Redesigning a minibinder for an Asgard group DUF371 protein

The target is a DUF371 domain-containing protein from the Asgard group.

Target sequence: MSMIRVIFSARGHENILSTHKSTMELTKEDYLTTAGTCIVGVRCSIALNDLSEEVLYIATKRATVIELEMRSGNIKEIVIGHGSPGLTYKDSVSMVARTSGYECDRTLMVGADKAAADLSRKFIDRIARSDVEIDCELRFLTGS

Starting minibinder: NFLEDLTEDDLEFLLRSIRQRPGIWRELMRTLAEDGQSADEALAQFRQEIQERLQQVRQQRQQQ

Structure prediction before any mutation:
Amino acid sequence: MSMIRVIFSARGHENILSTHKSTMELTKEDYLTTAGTCIVGVRCSIALNDLSEEVLYIATKRATVIELEMRSGNIKEIVIGHGSPGLTYKDSVSMVARTSGYECDRTLMVGADKAAADLSRKFIDRIARSDVEIDCELRFLTGS
Amino acid sequence: NFLEDLTEDDLEFLLRSIRQRPGIWRELMRTLAEDGQSADEALAQFRQEIQERLQQVRQQRQQQ
């Protein structure tokens, strides 16, 4: 077994609602309106295309465990899903966790246990403020 | 040994992912299980090893 960690950052935004029922998203963009109900972090320091070829290789294995941890102050949220053969990690702007199996260039993980609407309101209330720091970490665990 | 270099946070990740996503973990253990060992037996043994290592790491932190 092996594990790869990727440490990165994002920021809060006053318009974060986090009400989307099937996805959650982190974006490099600095703007957000209340129409972006899946977005839970802006000014993200990475997008999928910043991840290494090694990370992509293991992310294409269906049995790879993928975890996103988001922490702001002493409050954290955790989203856990898995890899899929169709993941490309080509997107230069966003990373999307999906509760479904849908794969596109923006998909970070499939089969996620939480979408934006499932994140705790305590966490969302903390990050629904301009420039709040969000400390983020991805973990990829594979058997090979 | 894979577990020896993991932080307390990593060990906690392993345990929560086993609890929250057991189907993914069974699939992972099928590829790692030795001959004559079921995926469920391999997972139960590995979970016990993680718990033991986590206890060791927590005891070391308390002494520092």

All structures and changes in binding described here are computed predictions, not laboratory measurements.

Trial 1. L6N+F13L+F46H is expected to reduce affinity greatly relative to the starting design, which remains the reference, meaning the best design so far. In the reference, binder Phe13 on helix 1 lies against the target's strands at Met3, Val65, Glu67, Arg139 and Leu141. Phe46 on helix 3 meets target Met1, while loop residue Leu6 grazes target Met3 and Arg5. The variant cannot be placed reliably on the target. Loss of hydrophobic surface is a plausible cause, but no single mutation can be blamed.

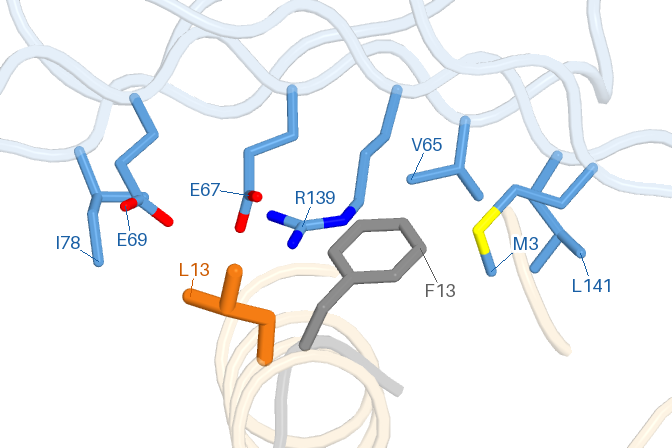
F13L near target Met3, Val65, Glu67, Arg139 and Leu141, with the old side chain in gray, the new one in orange and target residues in blue. Only one of the repeated predictions is pictured each time, with dashes for its possible hydrogen bonds; a bond that most other predictions lack is treated as absent in the text.

Trial 2. L32Y is predicted to destabilize the complex severely and is dropped. Leu32, on binder helix 2, rests against Gly143 near the target's C-terminus. With tyrosine there, the binding mode becomes uncertain. Because the mutation comes alone, the loss can be assigned to it, and the long, rigid ring may simply not fit beside the end of the target chain.

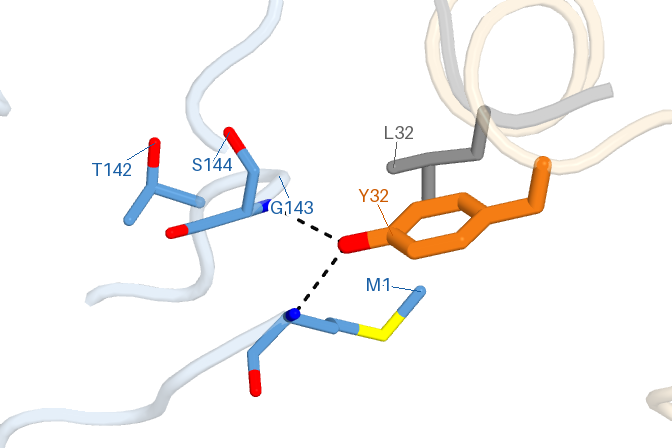
L32Y beside target Met1, Thr142, Gly143 and Ser144.

Trial 3. With F2V+F13E+L28N, predicted binding is sharply reduced, so the reference stands. Binder loop residue Phe2 covers target Met1, Ser2, Met3 and Leu141, and Leu28 on helix 2 brushes several target residues, including Ala63. No dependable model of the new complex emerges. All three mutations remove nonpolar surface, and Glu13 would bring a negative charge into a partly hydrophobic site beside target Glu67. Either effect could contribute.

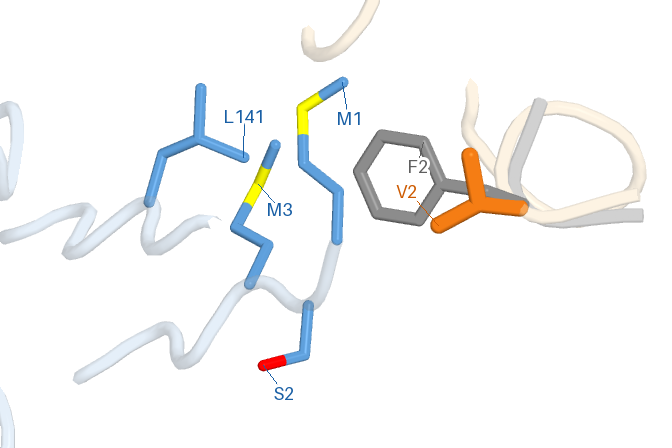
F2V with target Met1, Ser2, Met3 and Leu141.

Trial 4. Q63A is expected to enhance affinity, and this variant becomes the reference. Binder position 63 lies at the end of helix 3, where neither glutamine nor alanine keeps a lasting contact with the target. Elsewhere, binder Trp25 loses its packing against target Met1. Alanine generally suits helices, but the contacts do not explain the gain.

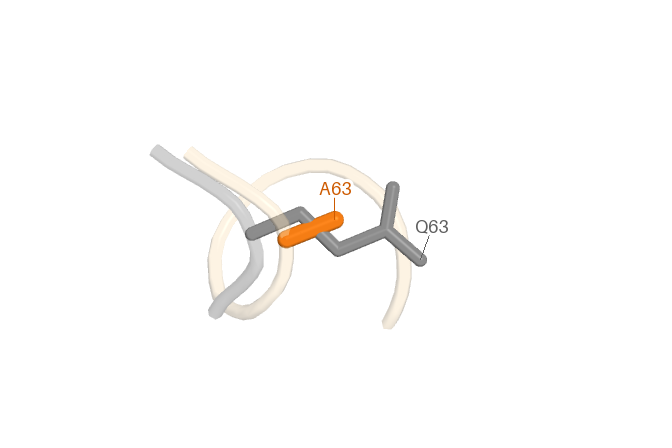
Q63A on the binder, with no target residue near enough to be drawn.

Trial 5. R30A+L32Y is predicted to destabilize the complex strongly, and neither mutation is kept. Arg30 on binder helix 2 has no consistent partner on the target, whereas Leu32 still meets target Gly143. The variant has no trustworthy placement. Since L32Y alone behaves this way in trial 2, the tyrosine is probably enough to account for the result, and little can be learned about Ala30.

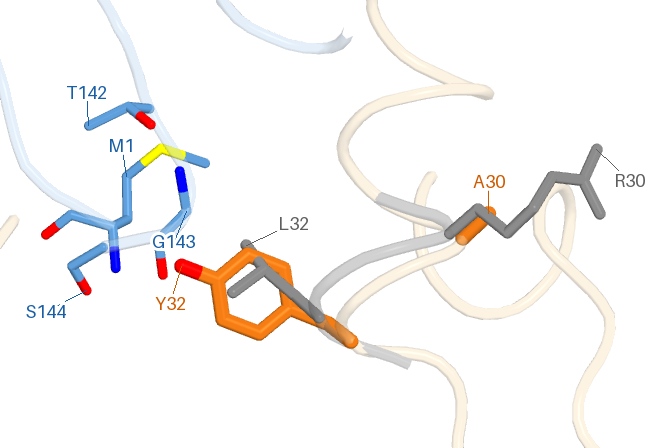
R30A+L32Y, shown with target Met1, Thr142, Gly143 and Ser144.

Trial 6. For D10E+T31Q+L32E, predicted binding is greatly reduced, leaving the reference as it is. On binder helix 1, Glu10 keeps the salt bridge that aspartate makes with target Arg5, but also approaches the like-charged target Glu137. On helix 2, Gln31 only skims target Ala63, as threonine does. Binder Glu32 retains the contact with target Gly143 and adds a hydrogen bond to the Ser144 backbone. These modest differences do not account for so large a loss.

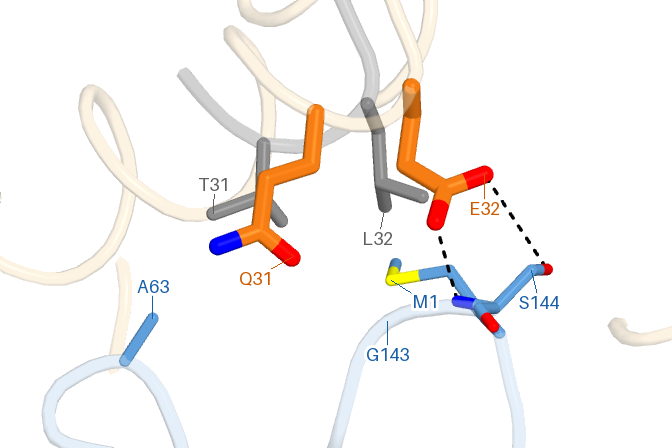
T31Q+L32E near target Met1, Ala63, Gly143 and Ser144.

Trial 7. L28I+L32E is expected to reduce affinity and is not carried forward. In the reference, binder Leu28 reaches target Met1, Ala63, Val65 and Thr142, while the beta-branched Ile28 keeps only Ala63. Binder Glu32 trades target Gly143 for Met1 and hydrogen bonds to Ser144. Farther away, binder Gln20 loses its hydrogen bonds to target Asp113 and the Ile78 backbone, although binder Phe2, Asp10 and Phe13 gain packing. In this background, the losses may outweigh the gains.

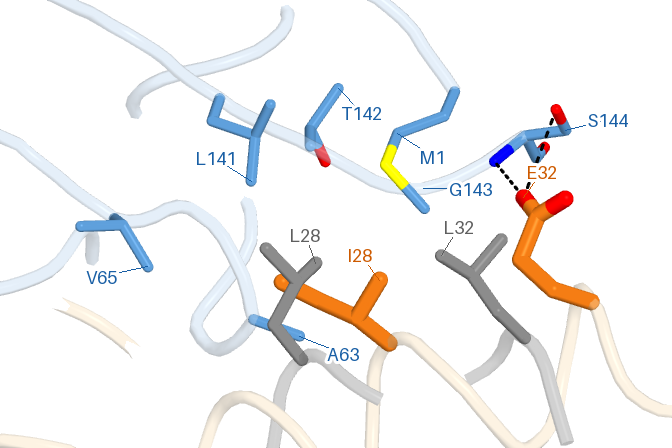
L28I+L32E among target Met1, Ala63, Val65, Thr142, Gly143 and Ser144.

Trial 8. G23D+T31Q is predicted to stabilize the complex, and both mutations enter the reference. These helix 2 positions do little directly: binder residue 23 has no stable target contact before or after, and residue 31 still only grazes target Ala63. Elsewhere, binder Phe2 gains packing against target Leu141, and binder Leu6 and Asp10 against target Met3, while binder Gln20 loses its hydrogen bonds and Leu28 leaves target Val65. The benefit may come from a subtle reseating of the binder, but neither mutation is isolated.

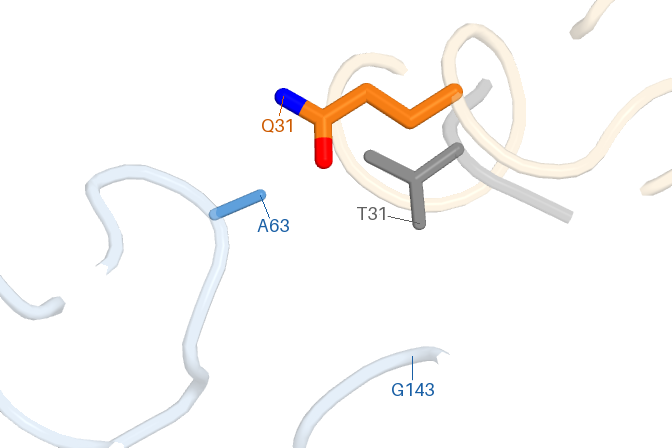
T31Q beside target Ala63 and Gly143.

Trial 9. S17A+Q20K+R21F brings a large reduction in predicted binding and is set aside. On binder helix 1, Ala17 settles against target Val65, which serine hardly reaches, and Lys20 keeps target Ile80 while adding a salt bridge to Asp113. In the following loop, Phe21 exchanges arginine's hydrogen bonds to the target Ile80 and Gly111 backbones for packing across Val65, Ile80, Gly81 and His82. Meanwhile, the salt bridges from binder Asp10 to target Arg139 and from binder Arg16 to target Glu69 disappear, as does the contact of binder Phe2 with target Leu141. These distant losses may matter, but they do not clearly explain the size of the drop.

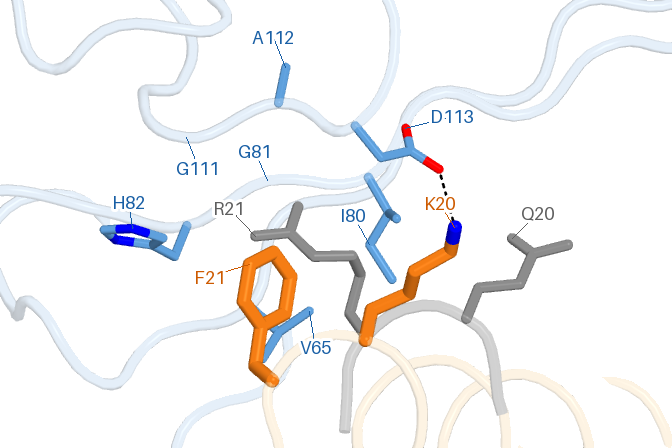
Q20K+R21F with target Val65, Ile80, Gly81, His82, Gly111 and Asp113.

Trial 10. With R21F+W25M+L28I, predicted binding is improved, giving a new reference. Binder Phe21 again replaces arginine's backbone hydrogen bonds with a ring lying across target Val65, Ile80, Gly81 and His82. On helix 2, Met25 keeps tryptophan's contact with target Leu141 but gives up Met1 and Val65. Binder Ile28 adds target Thr142 and Gly143 to leucine's contact with Ala63. Both R21F and L28I appear in earlier rejected variants, so context seems to matter. Perhaps the smaller, flexible Met25 gives its neighbours room to settle.

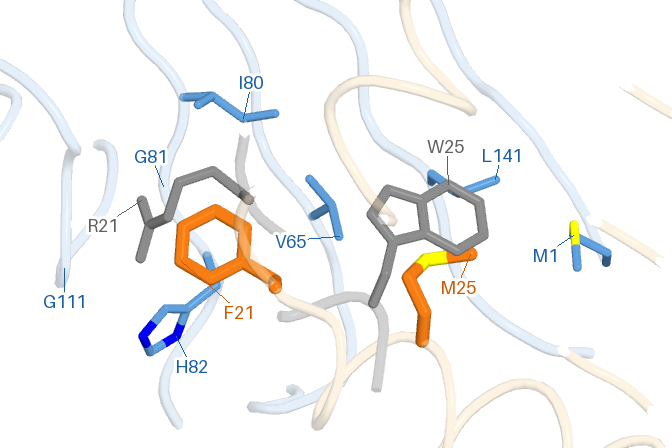
R21F+W25M near target Met1, Val65, Ile80, His82 and Leu141.

Trial 11. S17W+I24H is expected to reduce affinity drastically, and the reference is retained. Binder Ser17 on helix 1 now sits against target Val65, and Ile24 on helix 2 against target Ala63 and His82. The variant's position on the target is too uncertain to reveal new contacts. Tryptophan may overfill a space suited to a small residue, or the more polar histidine may be a poor substitute for isoleucine.

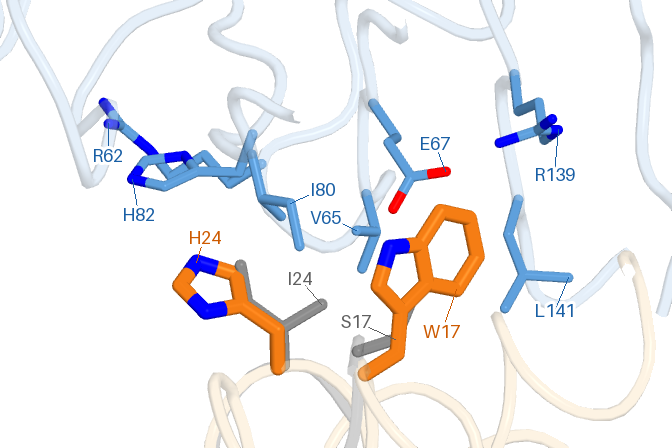
S17W+I24H with target Arg62, Val65, Glu67, Ile80 and His82.

Trial 12. D10E+L32E is predicted to stabilize the complex and is carried forward. Binder Glu10 preserves the contact with target Met3 and the salt bridge to Arg5, and its longer chain also lies along Arg5, despite the nearby target Glu137. Binder Glu32 keeps leucine's contact with target Met1 and adds a hydrogen bond to its backbone. Either addition could help. The reference now contains all the mutations rejected together in trial 6, which suggests that their effect depends strongly on the rest of the binder.

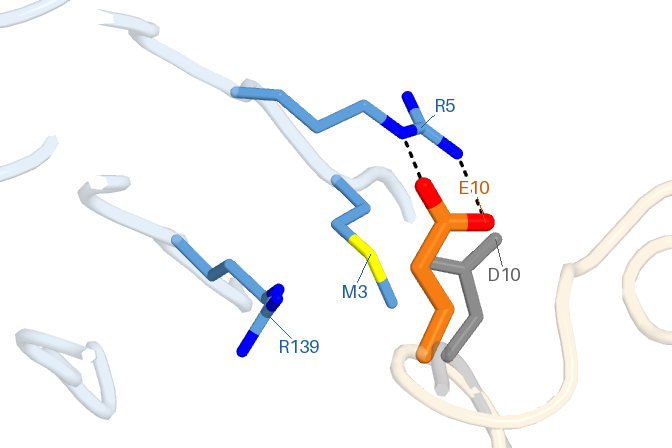
D10E beside target Met3, Arg5 and Arg139.

Trial 13. D9A+S17A leaves predicted binding essentially unchanged, so the reference stays. Asp9 on binder helix 1 forms a salt bridge with target Lys76 but also lies near target Glu69. Alanine removes both attraction and repulsion, which may cancel, and only brushes target Arg139. Binder Ala17 meets target Val65 just as serine does, while binder Phe13 loses its contact with target Phe140.

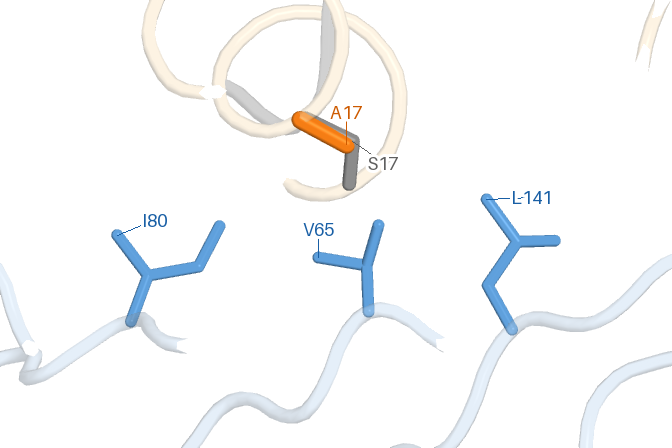
S17A with target Val65, Ile80 and Leu141.

Trial 14. S17A+Q20K is expected to have little effect on affinity and is not adopted. Binder Ala17 again keeps target Val65, and binder Phe13 again loses target Phe140. Binder Lys20 retains glutamine's packing against target Ile80 and adds a salt bridge to Asp113. Such bridges often yield little, because both charges must shed water to pair. These mutations are tolerated here alongside Phe21, so the loss in trial 9 also appears to depend on background.

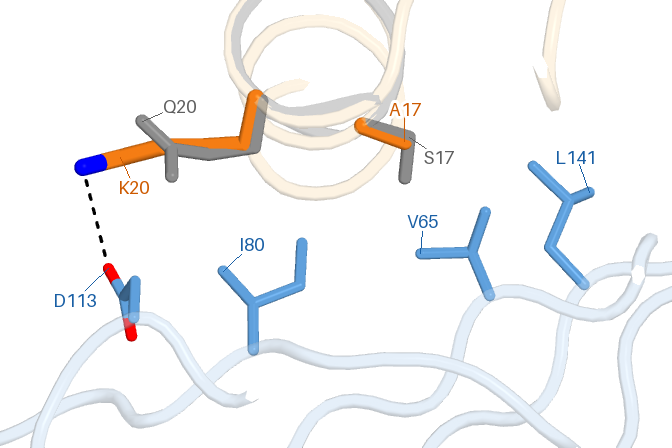
S17A+Q20K near target Val65, Ile80, Asp113 and Leu141.

Trial 15. F13Y+F21G+Q31N is predicted to destabilize the complex greatly and is discarded. In the reference, binder Phe13 and Phe21 both cover target Val65 and Ile80, and binder Gln31 now hydrogen bonds to the target Ser144 backbone. The variant gives no reliable binding geometry. Glycine deletes one ring, tyrosine adds a hydroxyl that may be hard to bury, and asparagine may be too short for the hydrogen bond, but these effects cannot be separated.

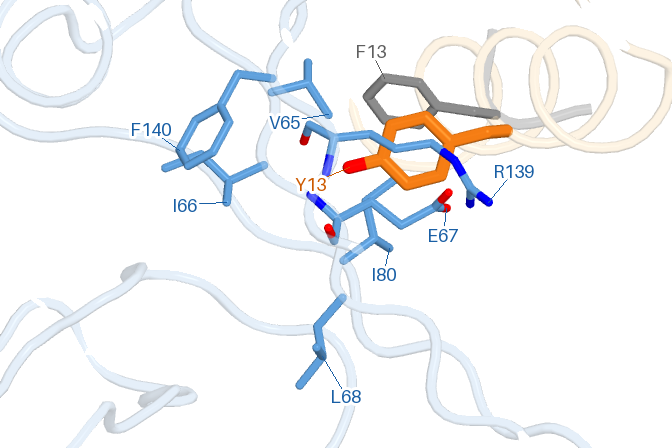
F13Y among target Val65, Glu67, Ile80, Arg139 and Phe140.

Trial 16. After E10N+E27V+F46L, predicted binding is reduced, and the reference holds. Binder Asn10 still touches target Met3 but loses both the packing and the salt bridge with Arg5, along with the repulsion from Glu137. Binder Val27 on helix 2 keeps the contact with target Ala63, and Leu46 on helix 3 keeps target Met1. The lost charge pair is the most visible explanation, though the other mutations may contribute.

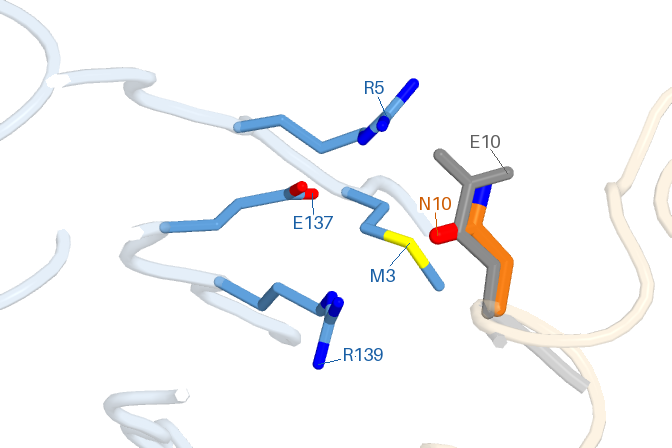
E10N with target Met3, Arg5, Glu137 and Arg139.

The best design overall comes from trial 12. It carries D10E+R21F+G23D+W25M+L28I+T31Q+L32E+Q63A, its interface is modelled with confidence, and its predicted binding is greatly improved over the start.

Final sequence: NFLEDLTEDELEFLLRSIRQFPDIMREIMRQEAEDGQSADEALAQFRQEIQERLQQVRQQRQAQ

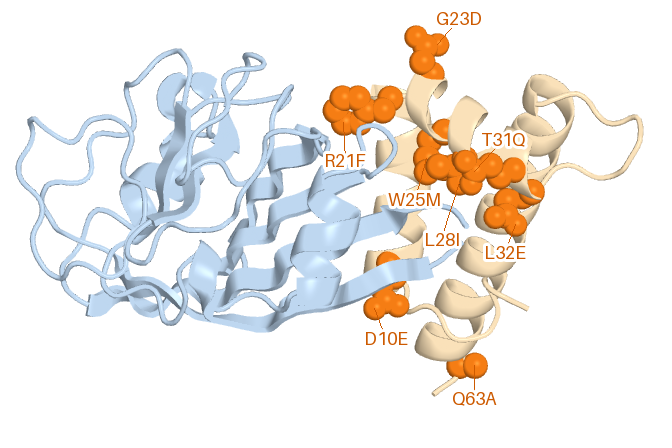
The whole final complex, with the target in pale blue, the binder in pale orange and side chains that differ from the start as orange spheres.

The predictions favor a binder that covers target Met3, Val65, Ile80 and Leu141 with hydrophobic side chains. Binder Phe13 is central, supported by Phe2 and Leu14. Phe21 extends this cover to target His82 and is favored in combination with Met25 and Ile28, while binder Ile24 and Phe46 add nonpolar contacts with target Ala63 and Met1, respectively. Binder position 17 suits a small residue, serine or alanine.

Around this core, the predictions favor an acidic residue at binder position 10, facing target Arg5. The best design also pairs binder Arg16 with target Glu67, and its long polar Gln31 and Glu32 reach the backbone at the target's chain ends. Salt bridges from binder positions 9 and 20 appear optional.

The clearest thing to avoid is tyrosine at binder position 32. Combinations that replace Phe13, or put tryptophan at 17 with histidine at 24, are also strongly disfavored. Several mutations appear in both rejected and accepted variants, so each is best judged in the sequence that will carry it.